Designing a minibinder against FabZ

FabZ, or 3-hydroxyacyl-[acyl-carrier-protein] dehydratase, is an enzyme of bacterial fatty acid synthesis.

Target sequence: MAEAKQVLDVTDIQKILPHRYPLLLLDRIIEFKRKERIVAIKNVTINEQFFQGHFPGYPIMPGVLIVEAIAQAGGALLLTEIPDQNEKLMVFAGIEKAKFRKPVVPGDQVRLEVDVIVWRNTAAKLMGKAFVGDKLACEATVSCQIVPRPAKPENS

The site spans a loop around target H54, a helix bearing V64 and E68, strands running from L89 to F100, and the tail around P150. The binder has 87 residues and four helices.

Starting design: GALEEAAAVLARHERRLARLFRELEKDPKAMRQFRRQWRAVVEGEPIEPDDDDDDDGEYGISLTVVEAFLIMQSIELLRQALREYEQ

A model of the two together, with the target as the first chain:
Amino acid sequence: MAEAKQVLDVTDIQKILPHRYPLLLLDRIIEFKRKERIVAIKNVTINEQFFQGHFPGYPIMPGVLIVEAIAQAGGALLLTEIPDQNEKLMVFAGIEKAKFRKPVVPGDQVRLEVDVIVWRNTAAKLMGKAFVGDKLACEATVSCQIVPRPAKPENS
Amino acid sequence: GALEEAAAVLARHERRLARLFRELEKDPKAMRQFRRQWRAVVEGEPIEPDDDDDDDGEYGISLTVVEAFLIMQSIELLRQALREYEQ
């Protein structure tokens, strides 16, 4: 429909990012501005695999996974700019800051707002914020880079 | 080519991770944080809060722990891509 340009569902995201269950942490992309900004959604449910260990009786989304979700949203910005997306990988390059302000629990919808600070060829520094409603749960400054994916040619 | 470039990036990430682990080893509290997070999140191992730790949940996670975790995720991604190519 007309709004498909403004909202990408998980199958659209899977065409951009190589991550799959249970590693893919984005459910929707609701805003996308080339080389500038992405806004993505993660719905946190009691059925997440990471709640098996974190923690029994006290389910809290691990902070490291909130930062990973920020990186995945930023990776989608990077990967859409590179021709032949299936031949590229996005990998973590660095982190300068991470703050965890509020726990994220089952029932929360996390809004991941990621803005580009610096974009250099196949690398970028990104400012990410994770909100639940109006409350800031996490903020992080991360760097990512694109790496060629070794792949055999597909013939048909 | 792409294979050599991906292998070079993997090697650099592995060296960086080794440096991060040397930093974690100098801080037993941070190393314990890393091991607990890794076991709980990646391995699904149930863990309990440390009685000697005043931190509640995730608020006190050191930056080194977060960095090491994210680099390990990238290393796993790169290793998987290289294994699939070689198969």

Every structure and effect on binding here is a model's prediction, not a measurement. Edits are to the binder, and each trial builds on, and is compared with, the best design so far.

Q: What does I47E+Q87K do in the binder's loops?

A: It underperforms badly in silico. I47 rests against target F55, whereas glutamate finds no stable partner, and binder E58 loses its hydrogen bond to target H54. Position 87 only grazes the target either way, so putting a charge beside an aromatic ring is the likelier problem.

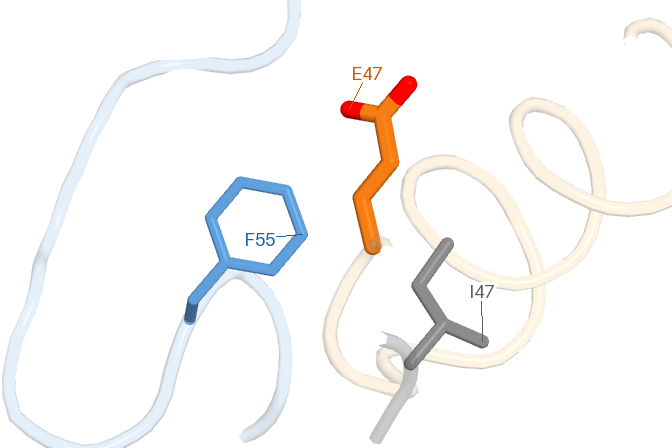
I47E near target F55, with the old binder laid onto the new pose; old side chains are gray, new ones orange and target residues blue. In every panel, a dashed line is a polar contact in that particular model; the description keeps to bonds found in a majority of the models.

Q: How does E5T+A6L fare in helix 1?

A: It is predicted to be harmless but no improvement, and is dropped. T5 keeps the contact with target P148, while the longer L6 reaches target V147 as well as P150. Extra contact alone does not guarantee a gain.

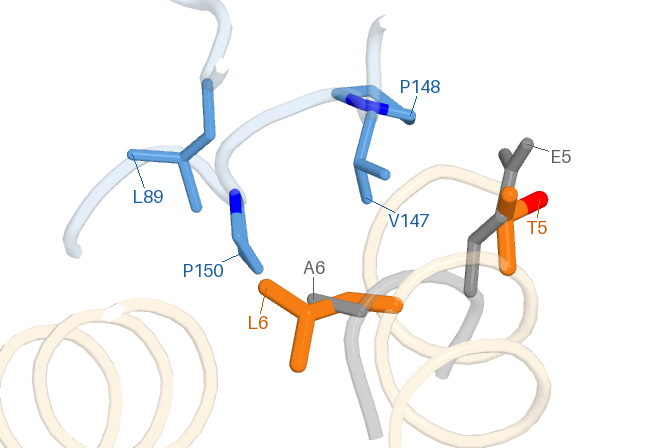
E5T+A6L beside target V147, P148 and P150.

Q: What about V9A+R16W, also in helix 1?

A: The pair comes out behind in the prediction. A9 still meets target V147. Tryptophan lies against target F92, A93 and G94 but gives up arginine's hydrogen bond to the A93 backbone, and binder E58 lets go of target H54. The new packing may not repay those losses.

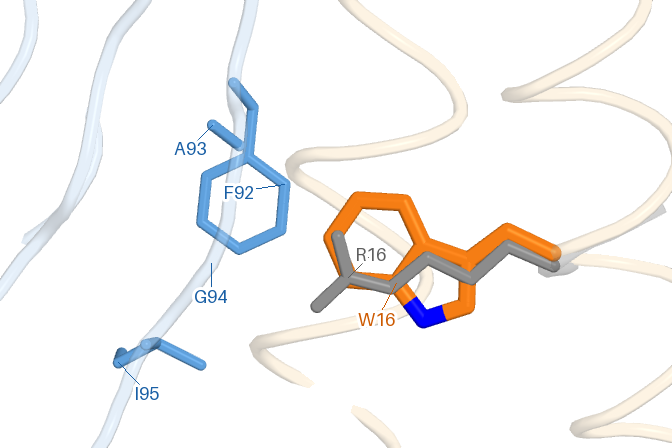
R16W beside target F92, A93 and G94.

Q: What follows from F69A+L70F in helix 4?

A: The design is far inferior by the score, and the model cannot place it reliably. Previously, F69 covers target V64 and L65, and L70 meets target E68 and F92. Removing one ring and adding another next door may spoil the fit, though no dependable contacts show how.

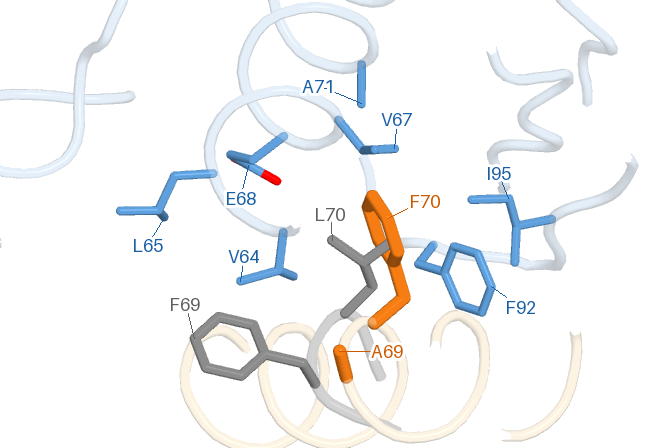
F69A+L70F with target V64, L65, E68 and F92.

Q: And L70M+Q73R in the same helix?

A: This outperforms the start in silico and becomes the best design so far. Flexible methionine keeps leucine's contacts and adds target V67. Q73 has no lasting partner, while arginine brushes target L23 and E68, bringing positive charge near an acid. Either edit could be responsible.

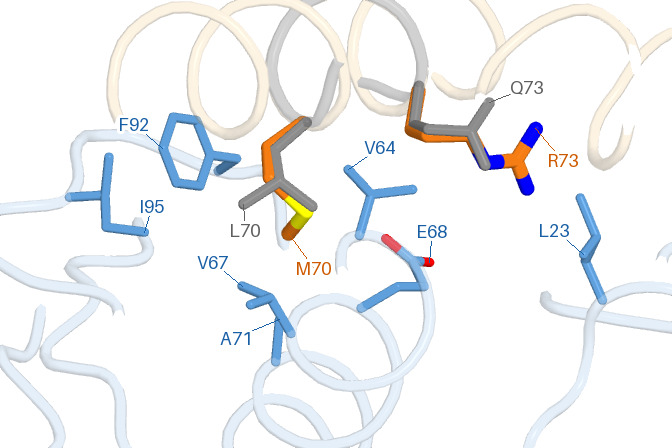
L70M+Q73R among target L23, V67, E68 and F92.

Q: What does R36Q+A40Q do in helix 2?

A: It is predicted to be harmful. R36 skims target F55 and A40 sits against target G53, but neither glutamine holds a contact. Binder Q37 and V41 lose contacts too, suggesting that a longer side chain at 40 may nudge the helix away.

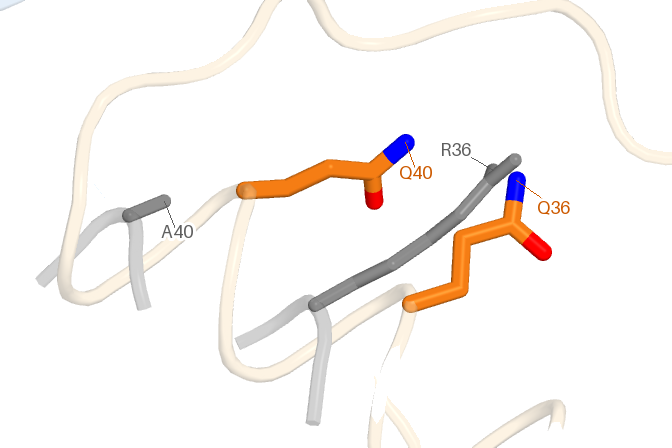
R36Q+A40Q, with the old binder laid onto the new pose and no target residue near enough to draw.

Q: How does Q37L+I61L, in helix 2 and a loop, compare?

A: It comes out ahead in the prediction, and both edits are kept. L37 gives up glutamine's hydrogen bond to target H54 but stays against target V64, a natural partner for a nonpolar side chain. L61, like isoleucine, touches target F100. The contacts do not single out a cause.

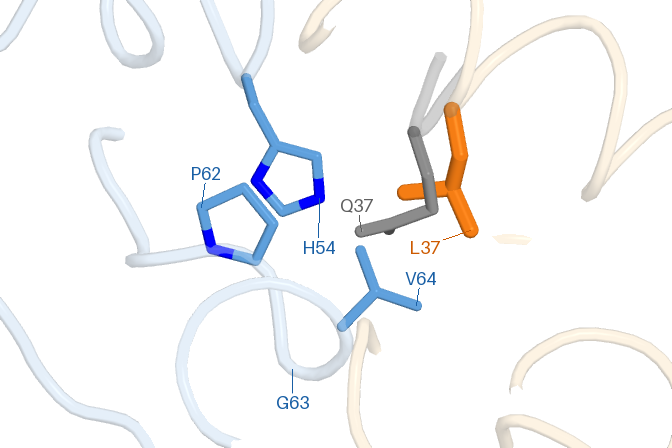
Q37L near target H54 and V64.

Q: What happens with I47L+I71V, in a loop and helix 4?

A: The prediction is essentially level, so neither edit is retained. Leucine shifts the contact at 47 from target F55 to G53, and the smaller V71 still reaches target F92. Both swaps preserve nonpolar character, which may explain the tolerance.

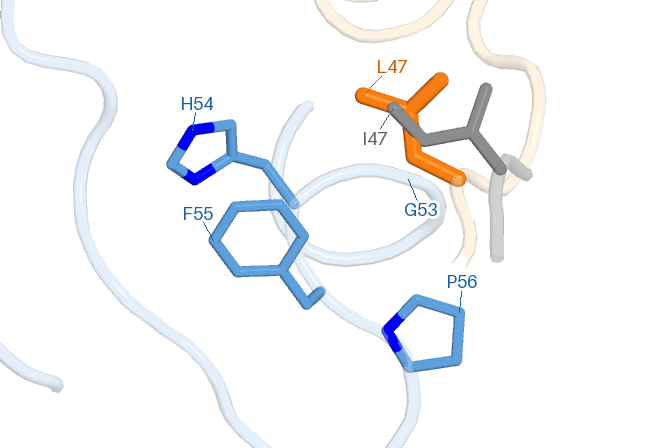
I47L beside target G53 and F55.

Q: What if helices 1 and 2 take A2L+V41F?

A: The design falls far behind in the prediction. L2 keeps alanine's contact with target P148. V41 fits against target P62 and L65, whereas phenylalanine meets F50 and L65. Binder I47 loses target F55, and binder E58 its bond to target H54, so the ring may be crowding this region.

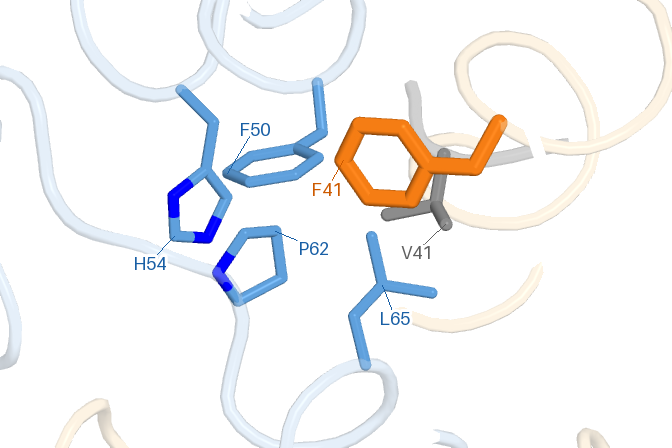
V41F among target F50, P62 and L65.

Q: How does V9A+E67S do, in helices 1 and 4?

A: It underperforms in silico. A9 still touches target V147, but serine only grazes target F92 and I95, where binder E67 leans on I95. Shorter side chains probably cover these nonpolar surfaces less well. V9A has now appeared in two setbacks, though never alone.

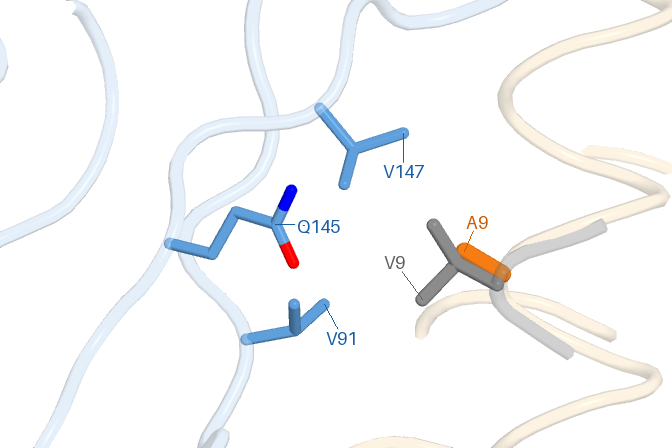
V9A near target V91 and V147.

Q: What comes of A6V+I47L+D55P, in helix 1, a loop and helix 3?

A: It is superior by the score, and all three edits carry forward. V6 stays on target P150. L47 moves from target F55 to G53 and makes a backbone-to-backbone hydrogen bond with target Q52. Binder D55 has no regular partner, but proline nestles against target F55 and Y58, and binder P49 and D53 join the interface. Proline suits aromatic faces and may stiffen this acidic stretch. The earlier level result with I47L makes D55P a plausible contributor, but nothing isolates it.

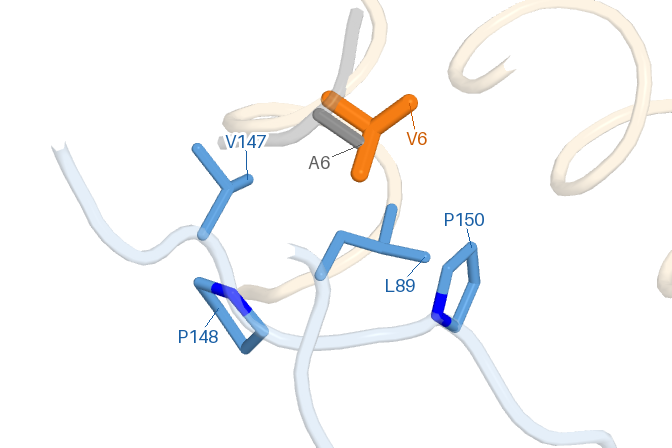
A6V near target V147, P148 and P150.

Q: What does E58P+L61I do in helix 3 and the following loop?

A: It is predicted to be harmful. Binder E58 hydrogen-bonds to target H54 and the G63 backbone. Proline's side chain can do neither, and touches target I60 instead. I61 keeps target F100 but loses G63. The missing hydrogen bonds are a likely cost.

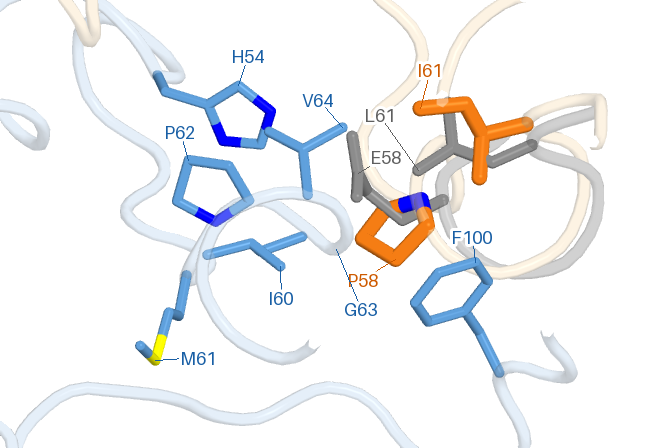
E58P+L61I with target H54, I60, G63 and F100.

Q: How does R16G+L37W+S74M fare, across helices 1, 2 and 4?

A: It underperforms by a wide margin in silico. Glycine loses the hydrogen bond to target A93's backbone, and M74 touches target V91 and F92 without serine's bond to the F92 backbone. Binder L77 and L78 also leave that strand. W37 keeps target V64, adds P62 and bonds to H54, apparently too little to compensate.

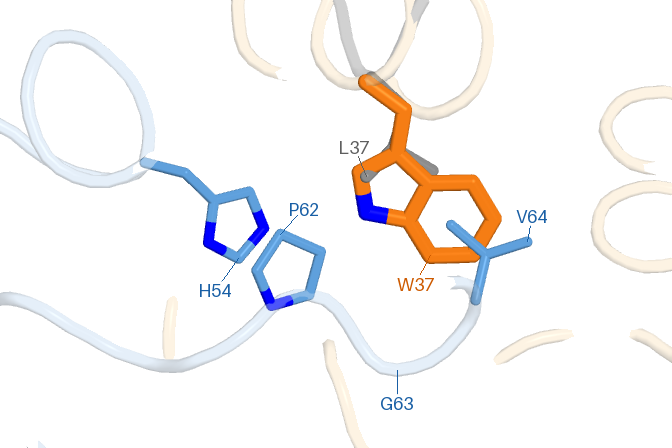
L37W beside target H54, P62 and V64.

Q: What about E58N+L63F+R73H, in helices 3 and 4?

A: The result is inferior by the score. N58 bonds to the backbone of target M61 and G63 but loses H54. F63 covers target I95, E96 and K97 just as leucine does. R73 by now forms a salt bridge with target E68, which the shorter, mostly neutral histidine trades for contact with target L23. Both lost polar links may matter.

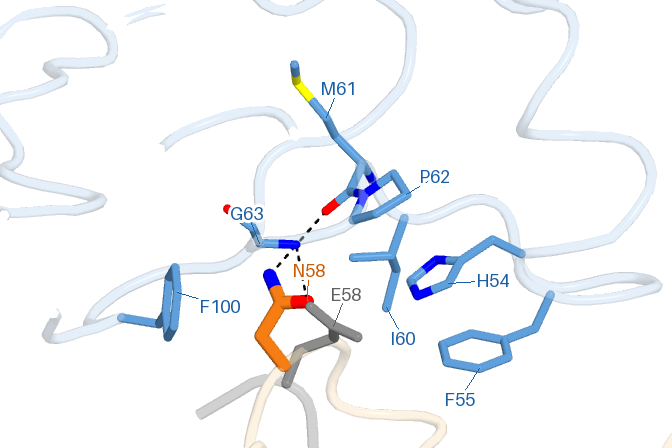
E58N near target H54, M61 and G63.

Q: What happens with L47V+Y59Q+M70I, in a loop and helices 3 and 4?

A: It is predicted to be very harmful. V47 moves its backbone hydrogen bond from target Q52 to G53, and binder P46, P49 and P55 lose contacts. Q59 bonds to target R101's backbone but forfeits tyrosine's broad packing along R101, K102 and P103. I70 loses target E68. The blame cannot be divided.

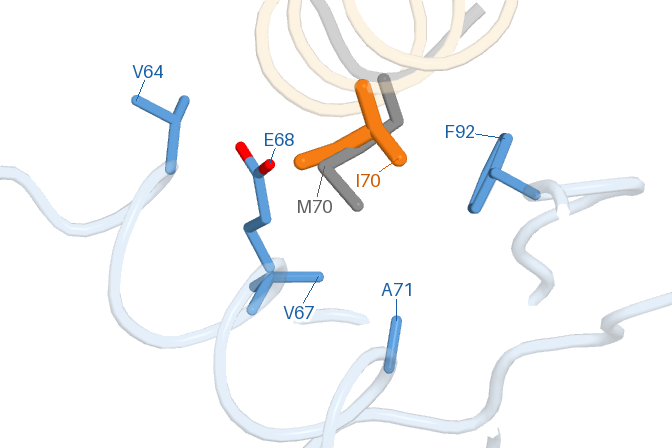
M70I among target V67, E68 and F92.

The best design overall carries A6V+Q37L+I47L+D55P+I61L+L70M+Q73R. It far outperforms the start in silico, with a confidently modelled interface.

Final design: GALEEVAAVLARHERRLARLFRELEKDPKAMRQFRRLWRAVVEGEPLEPDDDDDPDGEYGLSLTVVEAFMIMRSIELLRQALREYEQ

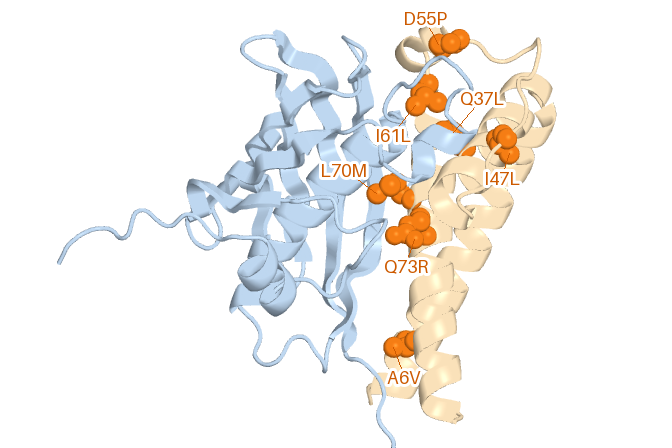
The final complex, with the target pale blue, the binder pale orange and side chains that differ from the start as orange spheres.

Since the edits come in groups, preferences at single positions remain inferences. The predictions favor nonpolar packing from binder L37 and F69 on target V64, and from binder M70 on target V67 and F92. They favor aromatic binder Y59 along target R101 to P103, binder L61 on target F100, and binder L47 and P55 along the target loop from Q52 to Y58.

They also favor polar anchors: binder H13, R16 and S74 bonding to the target strand's backbone, binder R73 pairing with target E68, and binder E58 bonding to target H54, a link missing from several weaker designs. On the binder, they argue against bulk at 40, 41 and 74, negative charge at 47, shortening 9 and 67, and moving the ring from 69 to 70.